Student: The target is a gamma-glutamylcyclotransferase family protein from Eubacteriales, with this sequence: MTKEKLYIAYGSNLHLEQMAMRCPSAKARGHAVLHDHELLFRTSGNNIIGAVATVEPKVGSSVPVLLWSITGKDEKALDRYEGFPALYQKKNVEVDAGGRNVSAMIYVMAPGFEYGIPSAFYLHLISEGYRSAGFDLSGLLAACKHSSDLALDRWFQTQAQELAESRLEMRF

The binder is a nanobody, numbered sequentially along its chain, and starts as: QVQLQESGGGLVQAGGSLRLSCAASGNIIGLLYLGWYRQAPGKEREFVAAISWNGSTDYADSVKGRFTISRDNAKNTVYLQMNSLKPEDTAVYYCASPLELYWGQGTQVTVSS

Backbone model:
Amino acid sequence: MTKEKLYIAYGSNLHLEQMAMRCPSAKARGHAVLHDHELLFRTSGNNIIGAVATVEPKVGSSVPVLLWSITGKDEKALDRYEGFPALYQKKNVEVDAGGRNVSAMIYVMAPGFEYGIPSAFYLHLISEGYRSAGFDLSGLLAACKHSSDLALDRWFQTQAQELAESRLEMRF
Amino acid sequence: QVQLQESGGGLVQAGGSLRLSCAASGNIIGLLYLGWYRQAPGKEREFVAAISWNGSTDYADSVKGRFTISRDNAKNTVYLQMNSLKPEDTAVYYCASPLELYWGQGTQVTVSS
């Protein structure tokens, strides 16, 4: 009765112990690389802190991932965890597993979110997943810096415009 | 950044009703999708129901037809209407955001036979 599918994790579900709690039937199947994608952090436009991880197409970039075998019950638990379909949506991608091309399901954020800064707690959670999986932490930190820089640039532009508009509304 | 506060728990006779509330504030990601979970003594926490900001709902099989989740976006509040309550529904009920990043403190529901 158990039909299994392949799923890839690139964020908090890299942590084996936490994934086992969420999805007791899931089995880690090994490391893979998601080519031509980059890791990003996005949030709502009203609050640049509290961003969560996603991946988006980018030629020449790669994201390390952990390949999981999951059941239908596991997938339903993941859907609830990910806030599917409001926060995250599903698609199938091809990953490089030791030179083999493997088709797997991935969660990616729904459209309409802006670059943001992950909380220290959330970034720490992902970093523990990276450590557990043996992934190079420098890629995670670079992705965090990239998204944070873009978020701050937009935030400053917004503040400058609001200050200018506020002065135009003053009565002299 | 998200704060979740449950209310509405209490003691009720079997067959009765309660309405739980979860007031949310902070980062809108936590407001896009909110879920109810429950934990009975000696048991693992289990999913009850969830609702997205656009009104889409999901229910555990054990509560379908008896529980209704809804939301008031103007008040940033999610409600769980629990009808036809059974002693098996006795638990602490928690409100949670996606990614289990934010949890409320929980509200006790006790259903006496």
């Amino acid at each position: 009765m158990t039909k299994e599918k392949l799923y890839i994790a690139y964020g908090s579900n890299l942590h084996l112990e936490q994934m086992a709690m969420r999805c007791p039937s899931a089995k880690a199947r090994g490391h893979a690389v998601l080519h031509d994608h980059e890791l990003l952090f996005r949030t709502s436009g009203n609050n640049i802190i509290g961003a969560v991880a996603t991946v988006e197409p980018k030629v020449g970039s790669s994201v390390p991932v952990l390949l999981w075998s999951i059941t239908g019950k596991d997938e339903k638990a993941l859907d609830r965890y990910e806030g599917f379909p409001a926060l995250y949506q599903k698609k199938n991608v091809e990953v490089d597993a030791g030179g083999r091309n493997v088709s797997a399901m991935i969660y990616v954020m729904a459209p309409g979110f802006e670059y943001g800064i992950p909380s220290a707690f959330y970034l720490h959670l992902i970093s523990e997943g990276y450590r557990s999986a043996g992934f190079d932490l420098s890629g995670l930190l670079a992705a965090c810096k990239h998204s944070s820089d873009l978020a701050l640039d937009r935030w400053f532009q917004t503040q400058a415009q609001e200050l200018a508009e506020s002065r135009l509304e003053m009565r002299f | 950044q998200v704060q979740l506060q449950e209310s509405g728990g209490g003691l009720v006779q079997a067959g009765g009703s309660l309405r739980l509330s979860c007031a949310a504030s902070g980062n809108i990601i936590g407001l896009l999708y909110l879920g109810w979970y429950r934990q009975a003594p000696g048991k693992e926490r289990e999913f009850v129901a969830a609702i997205s900001w656009n009104g889409s709902t999901d229910y555990a099989d054990s509560v379908k037809g008896r529980f209704t989740i809804s939301r008031d976006n103007a008040k940033n509040t999610v409600y769980l209407q629990m009808n036809s309550l059974k002693p098996e529904d006795t638990a602490v009920y928690y409100c949670a955001s996606p990614l289990e990043l934010y949890w409320g403190q929980g509200t006790q529901v006790t259903v006496s036979s």

Where does it sit?

Tutor: On a patch that includes the target's helical Arg80, Glu82, Phe121 and Tyr122, the loop from Gly83 to Leu87, and Tyr88 on a strand. All structures and binding outcomes here are computed, not measured.

Student: Suppose someone mutates the binder's tyrosine 33 to glutamine and tyrosine 59 to glutamate. Is that an upgrade for binding?

Tutor: No, a predicted downgrade. Tyr33 in CDR1 rests against target Arg80 and Gly83, which glutamine only grazes. Position 59 in CDR2 loses its faint touch on Arg80, and binder Leu99 stops packing against target Glu82. Losing the ring at 33 is a plausible cause, though either mutation could contribute.

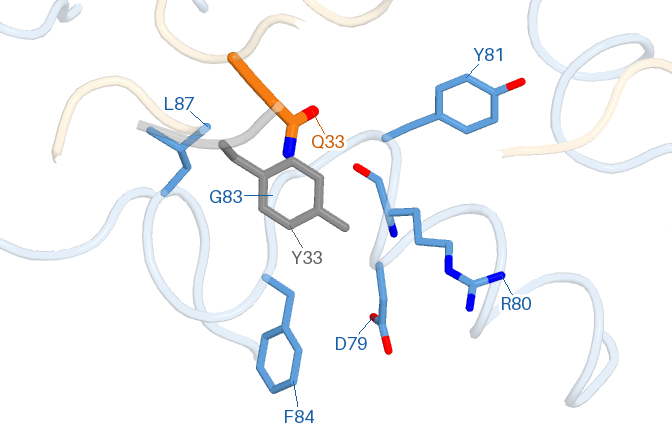
Tyrosine 33 to glutamine near target Arg80, Tyr81 and Gly83, with the old side chain gray, the new one orange and target residues blue. The close-ups each come from a single predicted structure, whose polar contacts are dashed; the discussion ignores those that don't recur across predictions.

Student: Up, down or flat: how does proline 98 to methionine affect binding?

Tutor: Far down, in the prediction. Pro98 in CDR3 only brushes target Tyr81, yet this candidate has no reliable bound position. Proline's rigid backbone may hold the loop in shape.

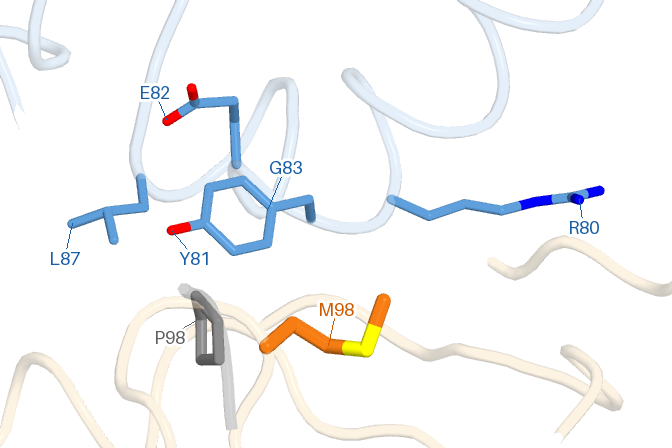
Proline 98 to methionine, laid onto the earlier design's pose, near target Tyr81, Gly83 and Leu87.

Student: Can a candidate with aspartate 58 to threonine out-bind the current lead?

Tutor: No, it is predicted to fall far short. Asp58 in CDR2 forms a salt bridge with target Arg80. Neutral threonine cannot pair charges that way, which may be why no convincing complex emerges.

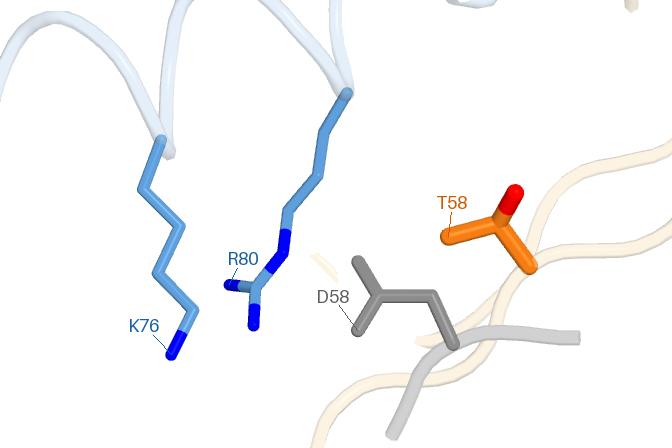
Aspartate 58 to threonine beside target Lys76 and Arg80.

Student: Any binding penalty from isoleucine 28 to proline with leucine 99 to tryptophan?

Tutor: Yes, a large predicted penalty, with the binder's placement left uncertain. Ile28 in CDR1 has no stable contact, whereas Leu99 in CDR3 nestles against target Glu82 and Tyr88. Tryptophan may be too bulky there, or proline may distort CDR1.

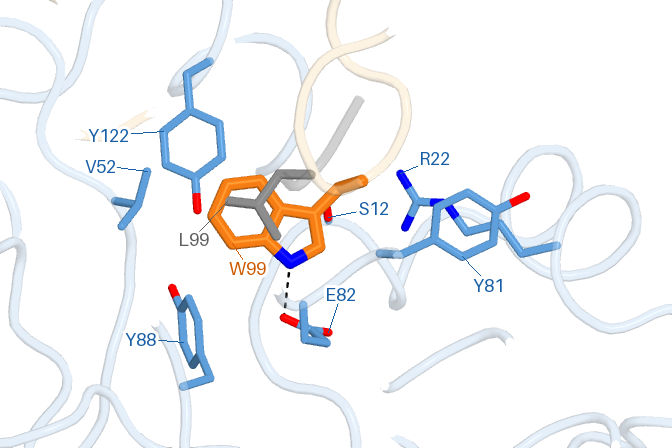
Leucine 99 to tryptophan among target Tyr81, Glu82, Tyr88 and Tyr122.

Student: Would swapping asparagine 27 to tyrosine be an upgrade?

Tutor: No, more of a wash for predicted binding. Asn27 in CDR1 just skims target Asn47, and tyrosine finds no lasting partner, so little seems at stake. The starting design remains the current lead.

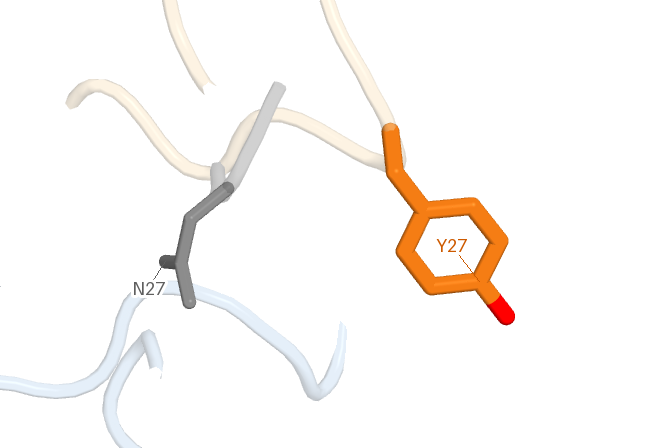
Asparagine 27 to tyrosine, with the old binder laid onto the new pose and no target residue close enough to draw.

Student: Up, down or flat for tryptophan 53 to tyrosine plus leucine 99 to asparagine?

Tutor: Sharply down, as modelled. Trp53 in CDR2 leans on target Ala86, and Leu99 on target Glu82 and Tyr88, but their replacements cannot be placed with confidence. Polar asparagine may be a poor substitute for oily leucine, although the smaller ring at 53 could also matter.

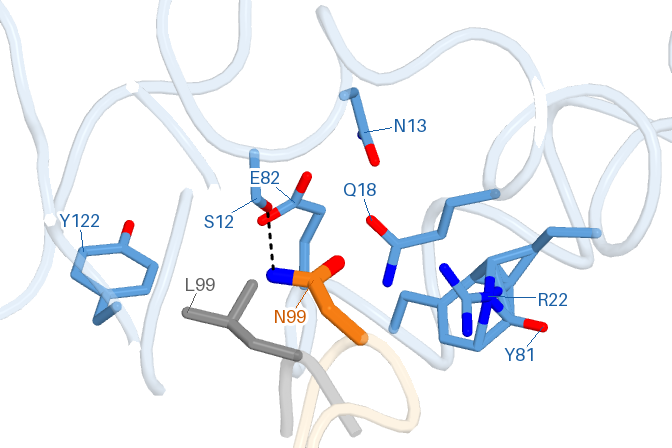
Leucine 99 to asparagine near target Arg22, Tyr81, Glu82 and Tyr122.

Student: Can isoleucine 29 to leucine with leucine 99 to phenylalanine beat the current lead?

Tutor: No, its computed binding falls far short, with no trustworthy pose. Ile29 in CDR1 lightly touches target Gly50. Both mutations keep hydrophobic side chains, so shape is the likelier problem: altered branching at 29, or a rigid ring where Leu99 fits against target Tyr88.

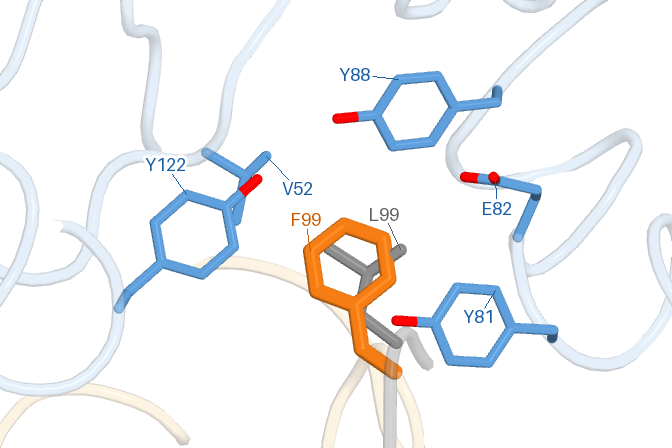
Leucine 99 to phenylalanine among target Val52, Tyr81, Tyr88 and Tyr122.

Student: Any penalty from isoleucine 28 to threonine with leucine 99 to glutamine?

Tutor: Yes, a predicted penalty. Thr28 gains a backbone hydrogen bond with target Asn47. Gln99 hydrogen-bonds to target Ser12 and Tyr122, with further bonds involving backbone to target Arg22 and Tyr81. These may not repay the loss of leucine's packing and the cost of taking a polar group out of water.

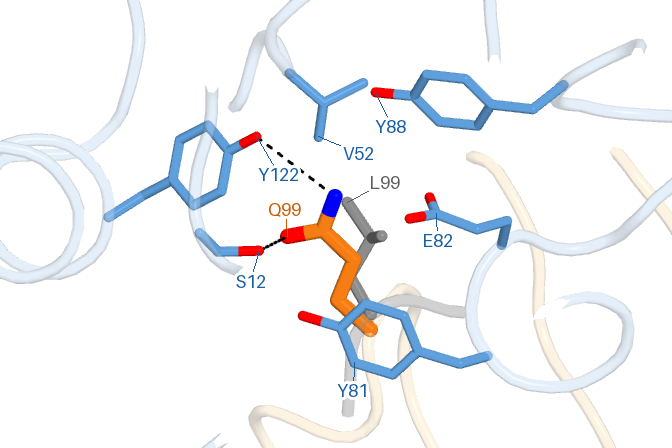
Leucine 99 to glutamine near target Ser12, Tyr81, Tyr88 and Tyr122.

Student: Suppose we change aspartate 58 to glutamate and leucine 101 to lysine. An upgrade?

Tutor: No, a large computed downgrade, without a dependable docked arrangement. Glutamate keeps the charge that pairs with target Arg80 but reaches farther. Lysine puts a charge where Leu101 in CDR3 lies against the rings of target Phe121 and Tyr122. Either could be responsible.

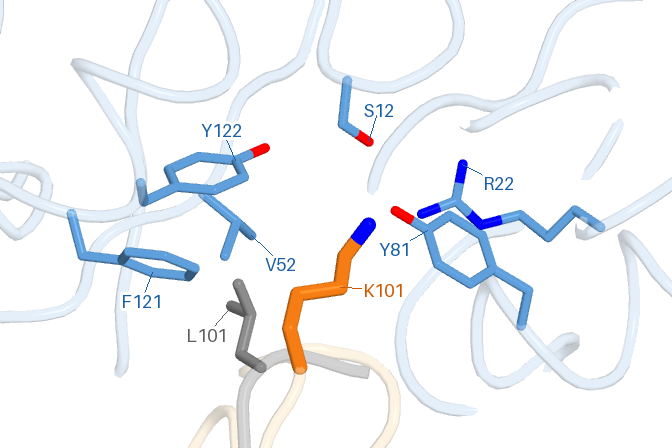
Leucine 101 to lysine, laid onto the earlier design's pose, near target Phe121 and Tyr122.

Student: Which way does binding go with proline 98 to aspartate and glutamate 100 to isoleucine?

Tutor: Steeply down, by prediction. Pro98 grazes target Tyr81 and its CDR3 neighbor Glu100 has no consistent contact, yet the candidate finds no clear seat. Both candidates lacking Pro98 fare badly, which fits a structural role, though the mutation at 100 is not isolated.

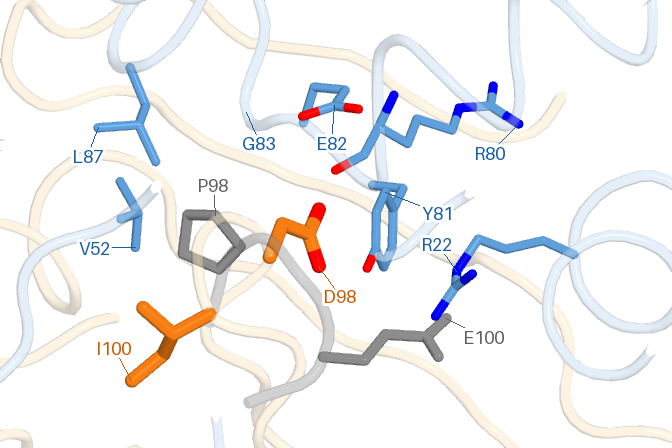
Proline 98 to aspartate and glutamate 100 to isoleucine, laid onto the earlier design's pose, near target Arg22, Tyr81 and Gly83.

Student: Can isoleucine 28 to threonine with tryptophan 53 to arginine out-bind the current lead?

Tutor: Yes, the prediction says it can, and both mutations carry forward. Thr28 hydrogen-bonds to target Ser44, while Arg53 gives up tryptophan's contact with target Ala86 and has no regular partner. The binder shifts, and its Glu100 gains a salt bridge with target Arg22. The benefit may come from this reseating, but neither mutation can take sole credit.

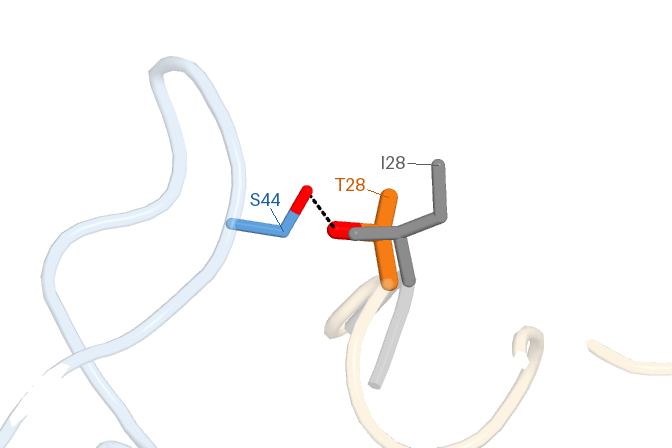
Isoleucine 28 to threonine beside target Ser44.

Student: Any binding penalty from leucine 99 to methionine?

Tutor: Yes, a heavy one is predicted. In the current lead, Leu99 fits among target Val52, Tyr81, Glu82, Tyr88 and Tyr122, and bonds backbone to backbone with Tyr81. Methionine keeps all but the Glu82 contact and adds another hydrogen bond to Tyr81. The contacts hardly explain so large a drop; perhaps branched leucine fills the pocket better than a flexible chain.

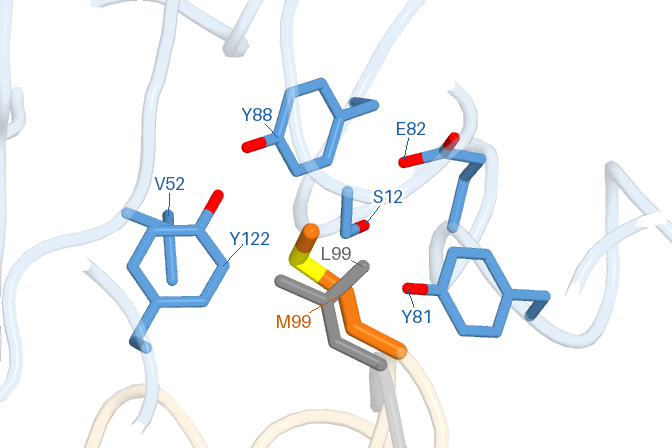
Leucine 99 to methionine among target Val52, Tyr81, Glu82, Tyr88 and Tyr122.

Student: Suppose someone mutates leucine 32 to tryptophan. Is that an upgrade?

Tutor: Yes, a predicted upgrade, and it joins the current lead. Leu32 in CDR1 meets target Phe113 in the shifted pose, and so does tryptophan, whose broad ring probably offers that aromatic neighbor more surface. The gain comes even though binder Thr28 loses its hydrogen bond to target Ser44.

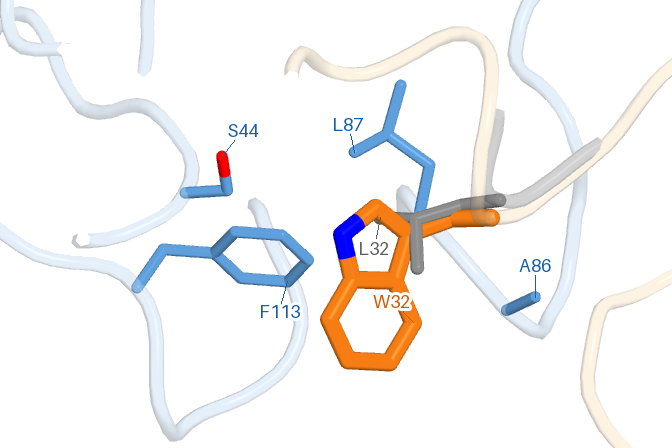
Leucine 32 to tryptophan near target Ser44, Ala86, Leu87 and Phe113.

Student: Up, down or flat for serine 52 to aspartate plus serine 56 to arginine?

Tutor: Up, as modelled, so both CDR2 mutations stay. Ser52 scarcely reaches target Ala86, whereas Asp52 presses against it. Ser56 has no steady partner, whereas Arg56 lies against target Pro85. Neither forms a salt bridge with the target, so their greater reach toward this loop may be what helps, in unknown shares.

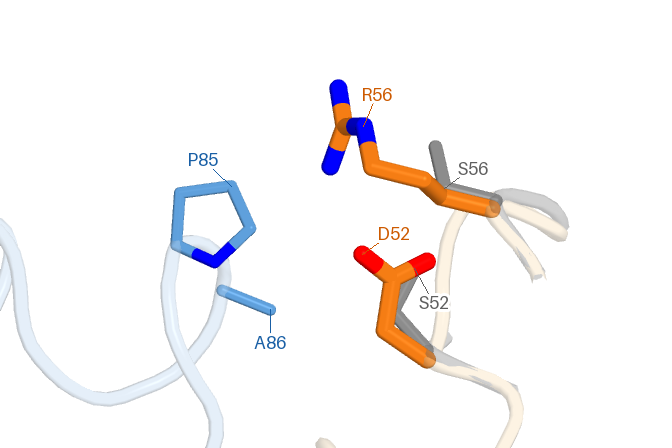
Serine 52 to aspartate and serine 56 to arginine beside target Pro85 and Ala86.

Student: Can tyrosine 59 to serine with tyrosine 102 to isoleucine out-bind the current lead?

Tutor: No, it is expected to fall far short, and its pose is uncertain. Tyr59 only brushes target Arg80, as Tyr102 in CDR3 does target Gly50. Such light contacts don't account for the loss; one or both rings may support the nanobody's own structure.

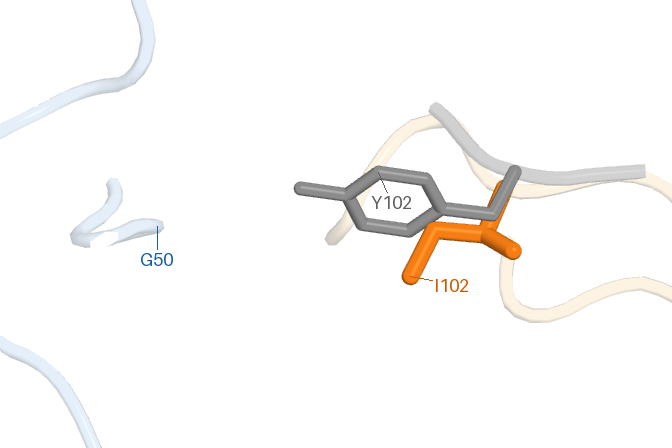
Tyrosine 102 to isoleucine, laid onto the earlier design's pose, near target Gly50.

Student: Any penalty from threonine 28 to serine with tyrosine 33 to leucine?

Tutor: Yes, a large computed penalty. Ser28 hydrogen-bonds to the backbone of target Ser44, a residue Thr28 merely skims. Binder Asn27 gains bonds to the backbone of target Ile49 and Gly50, and binder Ile29 trades target Val52 for Thr43. Leu33 keeps tyrosine's contact with target Gly83 but loses Arg80. The lost packing may outweigh the added hydrogen bonds.

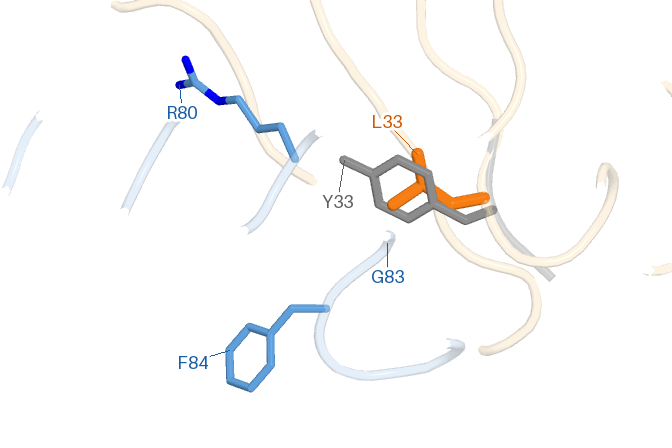
Tyrosine 33 to leucine near target Arg80, Gly83 and Phe84.

Student: Which design comes out best overall?

Tutor: The one carrying isoleucine 28 to threonine, leucine 32 to tryptophan, serine 52 to aspartate, tryptophan 53 to arginine and serine 56 to arginine. It is predicted to bind far better than the start, with a confidently modelled interface: QVQLQESGGGLVQAGGSLRLSCAASGNTIGLWYLGWYRQAPGKEREFVAAIDRNGRTDYADSVKGRFTISRDNAKNTVYLQMNSLKPEDTAVYYCASPLELYWGQGTQVTVSS

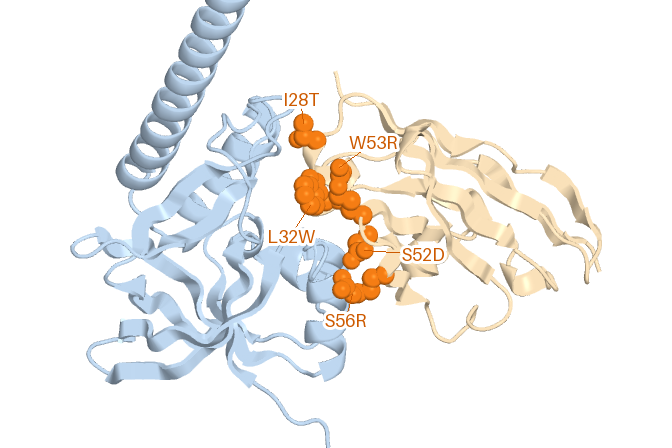
The whole final complex, with the target pale blue, the binder pale orange and side chains that differ from the start as orange spheres.

Student: So what does this target want from a binder?

Tutor: The predictions favor keeping the CDR3 core. Leu99 fills the target's tyrosine-rich pocket, hydrophobic Leu101 covers target Phe121 and Tyr122, rigid Pro98 meets target Gly83 and Leu87, and acidic Glu100 pairs with target Arg22. They also favor surrounding target Arg80 with the binder's short, acidic Asp58 and the aromatic rings of Tyr33 and framework Phe47.

Around that core, they favor hydrophobic Ile29 against target Val52 and Leu87, a large aromatic at 32 against target Phe113, and Asp52 with Arg56 reaching target Ala86 and Pro85. Thr28 and Arg53 help as a pair, though neither ends up with a firm contact.

They argue against replacing Asp58, Pro98 or Leu99, where even methionine is costly. Paired mutations also suggest caution with Leu101 and the binder's tyrosines at 33, 59 and 102. Candidates that trade snug packing for extra hydrogen bonds are predicted to bind this surface less well.